Researcher: The surface this antibody Fv covers is a patch of helices and adjoining loops on a PTS EIIA type-4 domain-containing protein.

The target sequence is: MDKPQILLLTHGGWGMSLVKGVRMILGAVDFVDEVPLLPEMTLPEYLGKVKAQVEKLPEGSLILTDVFGGTTTNVGAKLGKDFNIKVYSGLNAPMLLEACSQITFTGALNPDTVLASGQEAVKDVVAEVMNAMNNR

The starting Fv is: VH: EVQLVQSGAEVKKPGSSVKVSCKASGYTFTDYSISWVRQAPGQGLEWMGEIIPEEGFAYYAQKFQGRVTITADESTSTAYMELSSLRSEDTAVYYCARGAEGKTYLAYWGQGTLVTVSS VL: NFMLTQPHSVSESPGKTVTISCTRSSGSIGASYVQWYQQRPGSAPTTVIYRDPERPSGVPDRFSGSIDSSSNSASLTISGLKTEDEADYYCQSLDFLYYDLVFGGGTKLTVL

Here is the predicted structure of the unmutated complex.
Amino acid sequence: MDKPQILLLTHGGWGMSLVKGVRMILGAVDFVDEVPLLPEMTLPEYLGKVKAQVEKLPEGSLILTDVFGGTTTNVGAKLGKDFNIKVYSGLNAPMLLEACSQITFTGALNPDTVLASGQEAVKDVVAEVMNAMNNR
Amino acid sequence: EVQLVQSGAEVKKPGSSVKVSCKASGYTFTDYSISWVRQAPGQGLEWMGEIIPEEGFAYYAQKFQGRVTITADESTSTAYMELSSLRSEDTAVYYCARGAEGKTYLAYWGQGTLVTVSS
Amino acid sequence: NFMLTQPHSVSESPGKTVTISCTRSSGSIGASYVQWYQQRPGSAPTTVIYRDPERPSGVPDRFSGSIDSSSNSASLTISGLKTEDEADYYCQSLDFLYYDLVFGGGTKLTVL
């Protein structure tokens, strides 16, 4: 049985820079791929490229996209529905790190905790520090 | 040769719906998307959305999200655009158009369908 | 989303050169290719320029497109103007983020 994969859908392909950072923390990460949307790609061209990757995804895999309502997310949503793959927008470093950690340590993904990790990690950092000092 | 032939002019009342057809010939229908573009009298062009017939996937301009439905029938090589809850402002010529291979510009256009919305 | 602004009308004499501008309101004009369409009265549009400088087969080389990053604009230039060039002209560019084929407001070219 193949381990779960992560597929990144981003405008311009910046997701691989996050993967580089995650590798510096976790070591070998060979289960993350990206289909960048490049300027002037037609919608059929992009859909075809993403579909080719999505149809290879093992059960329990995850699609992470950049901008909610953007082209990458709407294509991801269509294909995620067709192939029964979870799709989360708002890709960030904590979300990717959590997903990669789960695959590395457990061989599986829990999508709910991946989403929660990405959402919970976004903080007003100065406010959080001030509250801790004041015990608020 | 690539041809896009649209259904005839329609007169509609406010609040109703219209469905315009676009029959394609001269190429493999499922290999290309079909866009819909409208033009109100004396005004410019406005992209409404497109369909990828092979996937049955329609993508809409934000302005038209929720009111327009674009579909395709592979067996008849025909795309459709349905616009609901019609208002007088929807009076326009509606065009279907196909892109050039691998390009985002619209290379082939139908003859246009006049939809008049009047009380 | 961005808008593409064109002059409402331009006019010029046969044999002369006219330039039609297309200015992008936000983001760079160079972020996506610019296409130009010609529409004669009662007819569907036809493409005269794609990918900024390129012409489809059958379009005369007196039609040319260019980009000016400093004014954030594209231009359609028609040299050797003929009366058959009298038409409406539209620029068009792709909204990369939300995938929308954005058209300019159109320019009526009169050849006098």

How do they meet?

Modeller: Heavy CDR2 lies against target helix residues L43, L47 and K78, while light CDR3 reaches H11, L37 to P39, and T71. All structures and outcomes here are computed, not measured. Numbering runs sequentially along each chain; binder residues are marked heavy or light, and the rest are the target's. Each variant is compared with the incumbent, the best design so far.

Researcher: What does heavy S33E + heavy F57I + heavy Y59N do?

Modeller: Heavy S33 grazes P44, heavy F57 rests against L47, V75 and K78, and heavy Y59 contacts L43 and T71 and hydrogen-bonds to N74. The result is a large predicted loss. No reliable pose emerges, possibly because neighbouring aromatic rings disappear together.

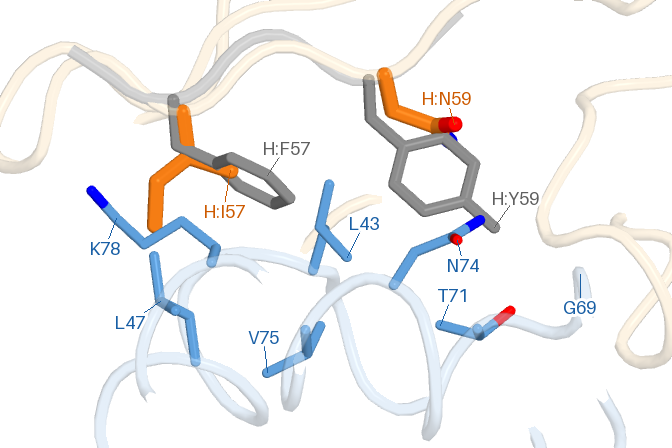
Heavy Y59N and heavy F57I overlaid on the earlier pose, with old side chains gray, new ones orange, and target residues including L43, L47 and N74 blue. Throughout, dashed lines are the polar contacts of just the one model drawn; the description keeps to bonds found in a majority of the models.

Researcher: And heavy I52L + heavy E55A + light Y33V?

Modeller: Heavy I52 touches L43, P44 and L47, heavy E55 meets L47 and forms a salt bridge with K51, and light Y33 leans on E40. This variant is expected to be a weaker binder. Leucine keeps its predecessor's contacts, but alanine retains only a backbone hydrogen bond to K78, and valine loses E40. The missing salt bridge and packing probably contribute.

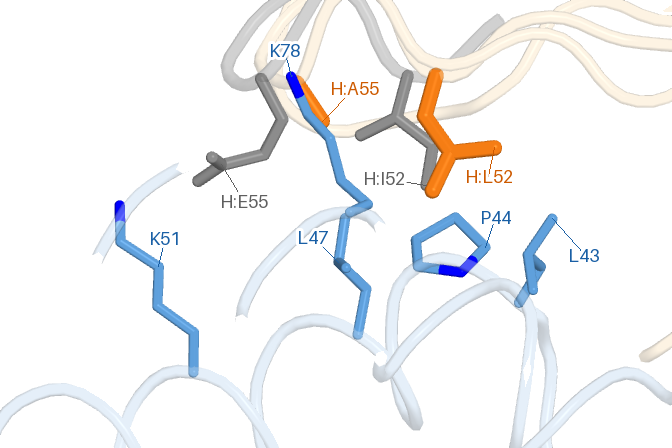
Heavy I52L and heavy E55A beside L43, L47, K51 and K78.

Researcher: What about heavy G99E + light L94F + light Y99F?

Modeller: Only light Y99 has steady contacts, touching and hydrogen-bonding to L43 and T71. The swaps are predicted to be severely damaging. The pose is uncertain; the lost hydroxyl or crowding within the CDR3 loops could be responsible.

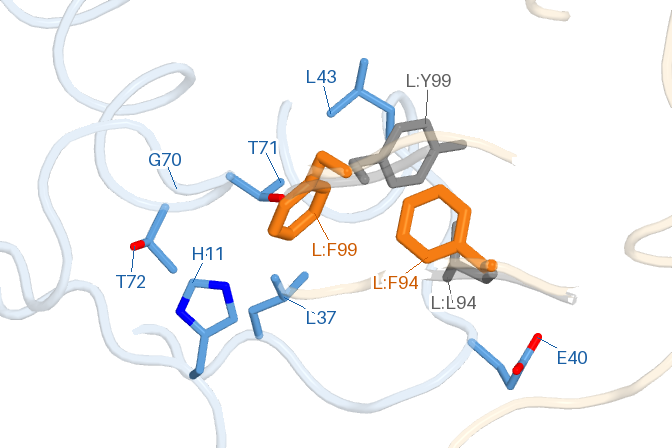
Light Y99F and light L94F on the earlier pose, with L37, L43 and T71.

Researcher: How does heavy I52F + light F96W + light L97T fare?

Modeller: Heavy I52 sits on the L43 helix, and light F96 covers H11 and L37 to P39. Light L97 nestles against H11 and V67, its backbone hydrogen-bonding to H11 and T71. The combination is expected to reduce affinity sharply. No dependable placement results, perhaps because larger rings fit poorly or threonine offers too little hydrophobic surface.

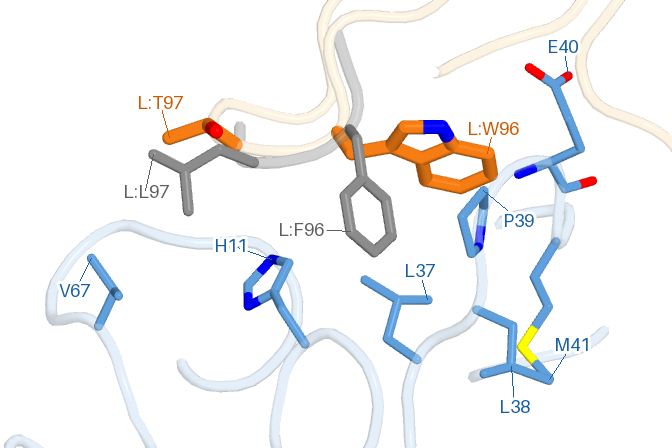
Light F96W and light L97T on the earlier pose, near H11, P39 and V67.

Researcher: And heavy E50Y + light L97H + light Y98L?

Modeller: Heavy E50 touches L43, light L97 meets H11 and V67, and light Y98 lies over G69 and G70. This is predicted to be strongly deleterious. The pose is unresolved, though histidine may suit valine's neighbourhood poorly, and leucine may cover glycines less well than a flat ring.

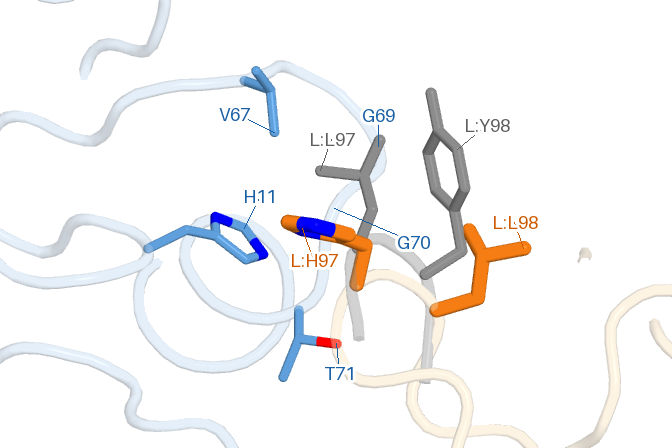
Light L97H and light Y98L with H11, V67, G69 and G70.

Researcher: What happens with heavy F57W + light P53N?

Modeller: Heavy F57 sits among L47, V75 and K78; light P53, in CDR2, has no stable contact. The variant is expected to be a much weaker binder. Without a trustworthy pose, one guess is that tryptophan is too bulky for that spot.

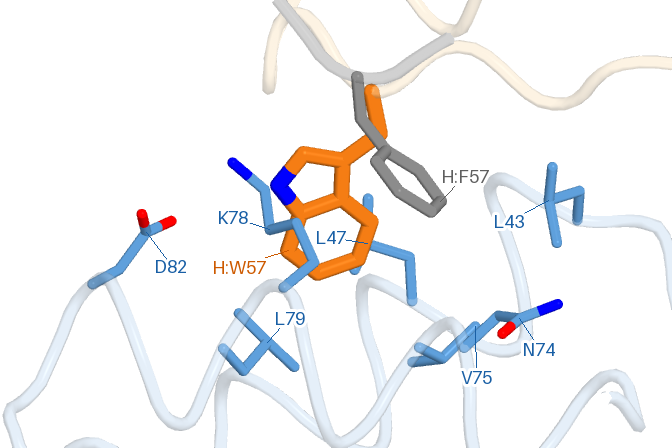
Heavy F57W on the earlier pose, among L47, V75 and K78.

Researcher: And heavy E55I + heavy T104H + light F96R?

Modeller: Heavy E55 pairs with K51, heavy T104 touches T42, and light F96 covers H11 and L37 to P39. The predicted loss is large. Placement is unreliable; removing a salt bridge and bringing charge to a mostly nonpolar patch are both plausible causes.

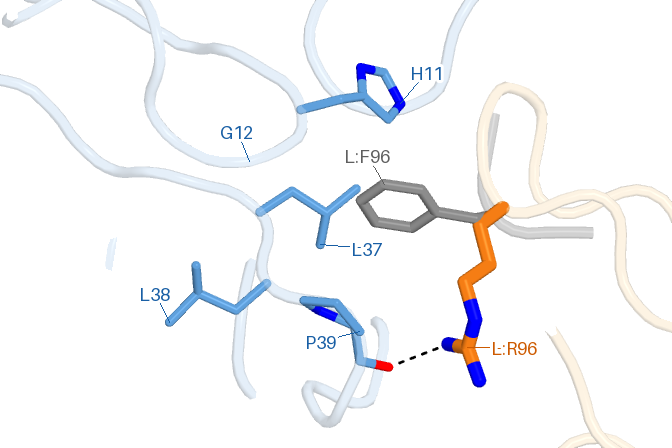
Light F96R beside H11, L37, L38 and P39.

Researcher: What about heavy K103Q + light A31I?

Modeller: Heavy K103, in CDR3, just brushes T42, as light A31, in CDR1, does P39. The pair is expected to enhance affinity and becomes the incumbent. Glutamine remains peripheral, while isoleucine settles against P39. That hydrophobic contact may explain the gain, though neither swap is isolated.

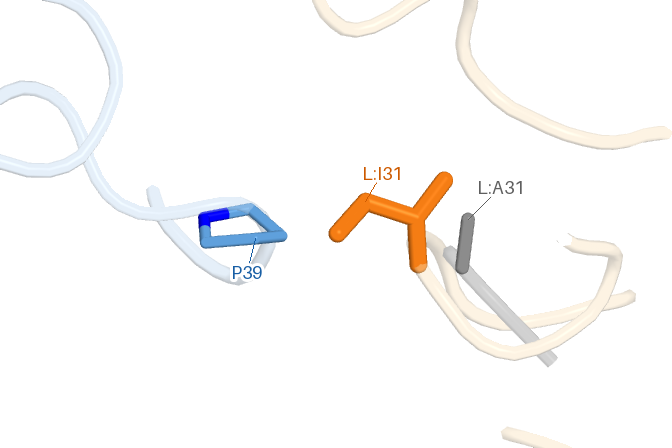
Light A31I next to P39.

Researcher: How about heavy G102D + light F96A + light Y99F?

Modeller: Heavy G102 skims T42, light F96 covers the H11 patch, and light Y99 lies against L43 and T71. This is predicted to be highly damaging. No clear pose survives. Light Y99F again accompanies a steep loss, which casts suspicion on removing the hydroxyl.

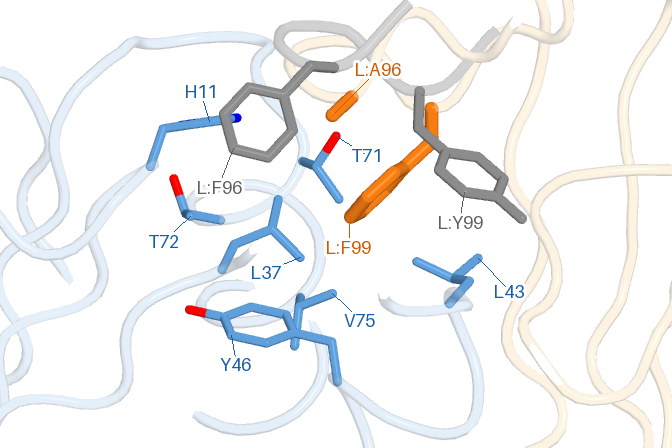
Light F96A and light Y99F on the earlier pose, with H11, L43 and T71.

Researcher: And heavy S33T + light F96A?

Modeller: Heavy S33 hardly reaches P44, while light F96 spans H11 and L37 to P39. The pair is predicted to be neutral, so the incumbent stays. Threonine meets P44. Alanine gives up the ring's packing but makes backbone hydrogen bonds to H11 and T71, and light Y99 gains one to the L43 backbone. These may compensate, suggesting alanine alone does not explain the previous loss.

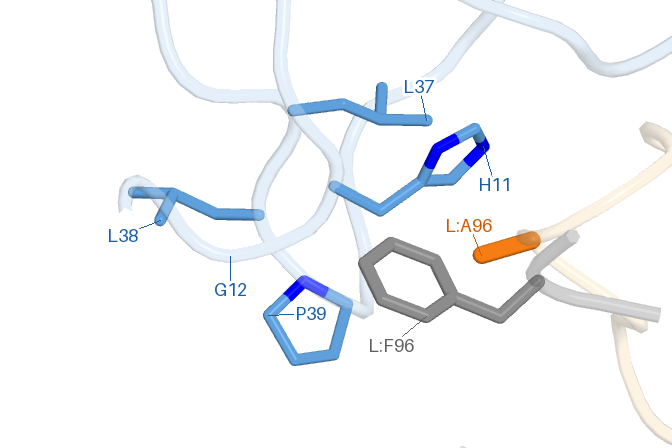
Light F96A with H11, L37, L38 and P39.

Researcher: What does heavy F57L + heavy G102S do?

Modeller: In the incumbent, heavy F57 contacts L47 and K78, and heavy G102 grazes T42. The swaps are expected to reduce affinity greatly. The pose is doubtful; leucine may fill the ring's space poorly, or heavy CDR3 may need glycine's flexibility.

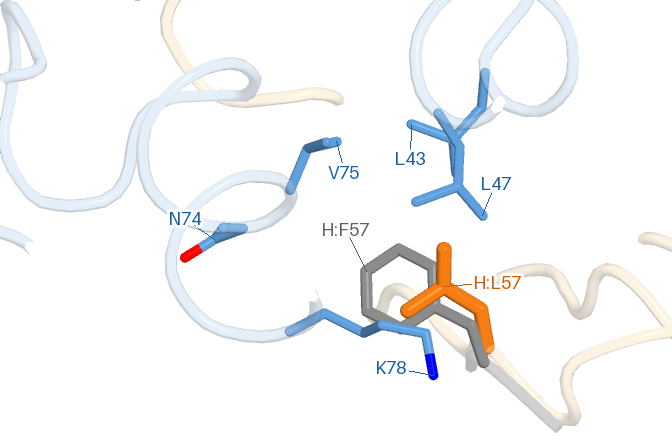
Heavy F57L on the earlier pose, near L47, V75 and K78.

Researcher: And light S32N + light P53N + light F96Y?

Modeller: Light S32 brushes P39, light P53 has no lasting contact, and light F96 covers the H11 patch. This is a predicted gain, and all three swaps enter the incumbent. Light N32 hydrogen-bonds to E40 and the P39 backbone, light Y96 keeps the ring contacts and adds a backbone bond to T71, and heavy T104 bonds to E40. Light N53 stays unengaged. The richer polar network may be what helps.

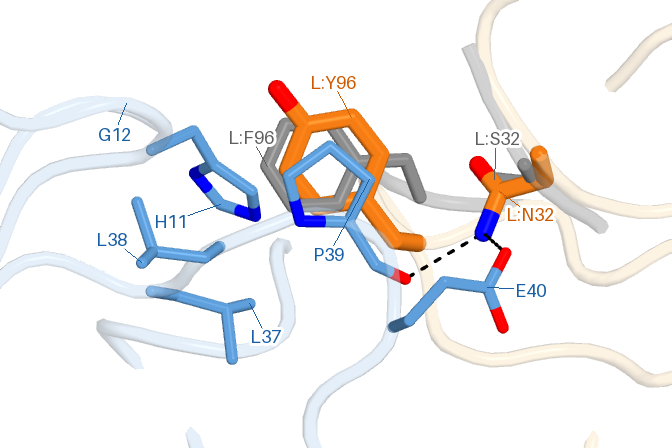
Light F96Y and light S32N beside H11, P39 and E40.

Researcher: What about heavy Y59N + light N53P + light Y96F?

Modeller: Heavy Y59 contacts L43, T71 and N74, light N53 has no steady partner, and light Y96 covers the H11 patch. This is predicted to be tolerated without gain, leaving the incumbent in place. Heavy N59 touches only L43, which heavy F57 now also reaches. Light F96 keeps the ring packing, while the bonds from light N32 and heavy T104 to E40 vanish. Gains and losses may cancel.

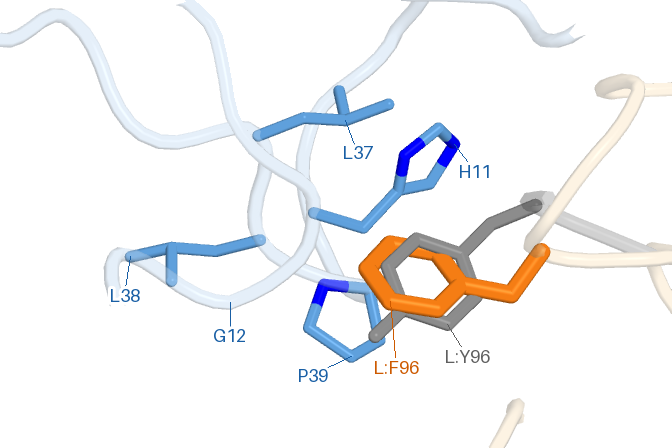
Light Y96F against H11, L37, L38 and P39.

Researcher: And heavy S33N + light Y33I + light L97F?

Modeller: Heavy S33 skims P44, light Y33 touches and backbone-bonds to E40, and light L97 meets H11 and V67. The variant is expected to be a far weaker binder. Asparagine reaches P44, isoleucine touches E40 without the bond, and phenylalanine keeps its backbone bonds but loses V67. Light N32 also releases P39, so the new shapes may displace the light-chain loops.

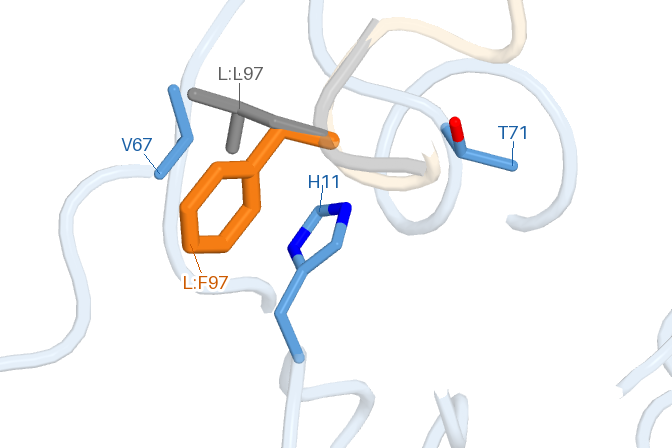
Light L97F with H11, V67 and T71.

Researcher: How does heavy Y59N + light N32S + light Y96F fare?

Modeller: Heavy Y59 hydrogen-bonds to N74, light N32 to P39 and E40, and light Y96 covers the H11 patch. This is predicted to be beneficial and becomes the incumbent. Heavy N59 and heavy F57 touch L43, heavy E55 regains a backbone bond to K78, and light F96 keeps the ring contacts. Yet light S32 only grazes P39, light I31 loses its packing there, and hydrogen bonds to E40 disappear. The contacts do not readily explain this gain.

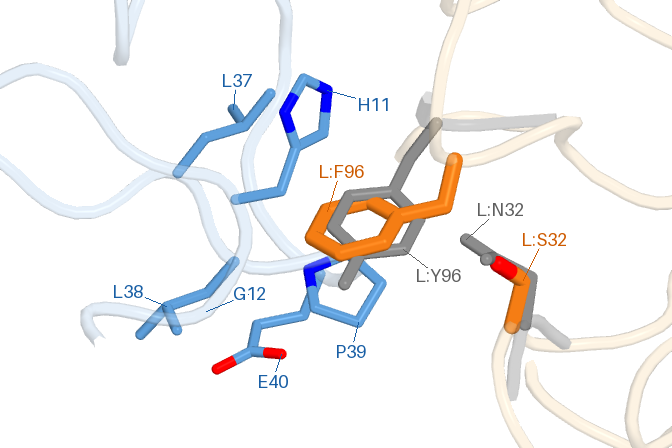
Light Y96F and light N32S near H11, P39 and E40.

Researcher: Which design is best overall?

Modeller: That one, which is expected to be a much stronger binder than the start. It carries heavy Y59N + heavy K103Q + light A31I + light P53N.

Its sequence is: VH: EVQLVQSGAEVKKPGSSVKVSCKASGYTFTDYSISWVRQAPGQGLEWMGEIIPEEGFANYAQKFQGRVTITADESTSTAYMELSSLRSEDTAVYYCARGAEGQTYLAYWGQGTLVTVSS VL: NFMLTQPHSVSESPGKTVTISCTRSSGSIGISYVQWYQQRPGSAPTTVIYRDNERPSGVPDRFSGSIDSSSNSASLTISGLKTEDEADYYCQSLDFLYYDLVFGGGTKLTVL

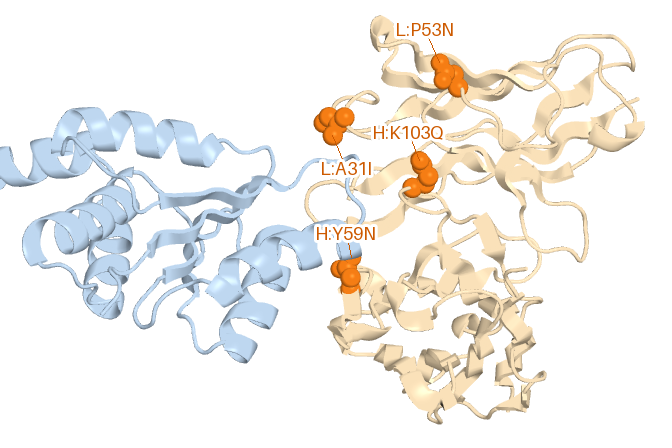
The whole final complex, target pale blue and binder pale orange, with side chains that differ from the start as orange spheres.

Researcher: What does this target want from a binder?

Modeller: On the helices, the predictions favor hydrophobic cover for L43 and L47 from heavy I52 and heavy F57, with acidic heavy E55 facing K51. In light CDR3, they favor light L97 against H11 and V67, light Y98 over G69, and backbone hydrogen bonds to H11 and T71. Light Y99 offers both a ring and a hydroxyl, and in the final model it bonds to the L38 and M41 backbones.

There is more latitude at light 96, which accepts phenylalanine or tyrosine, and alanine in one setting. Heavy 59 can be asparagine, and hydrogen bonds to E40 appear optional. The predictions argue against replacing heavy F57, light L97 or light Y99: every variant doing so shows a large predicted loss, although accompanying swaps may share the blame.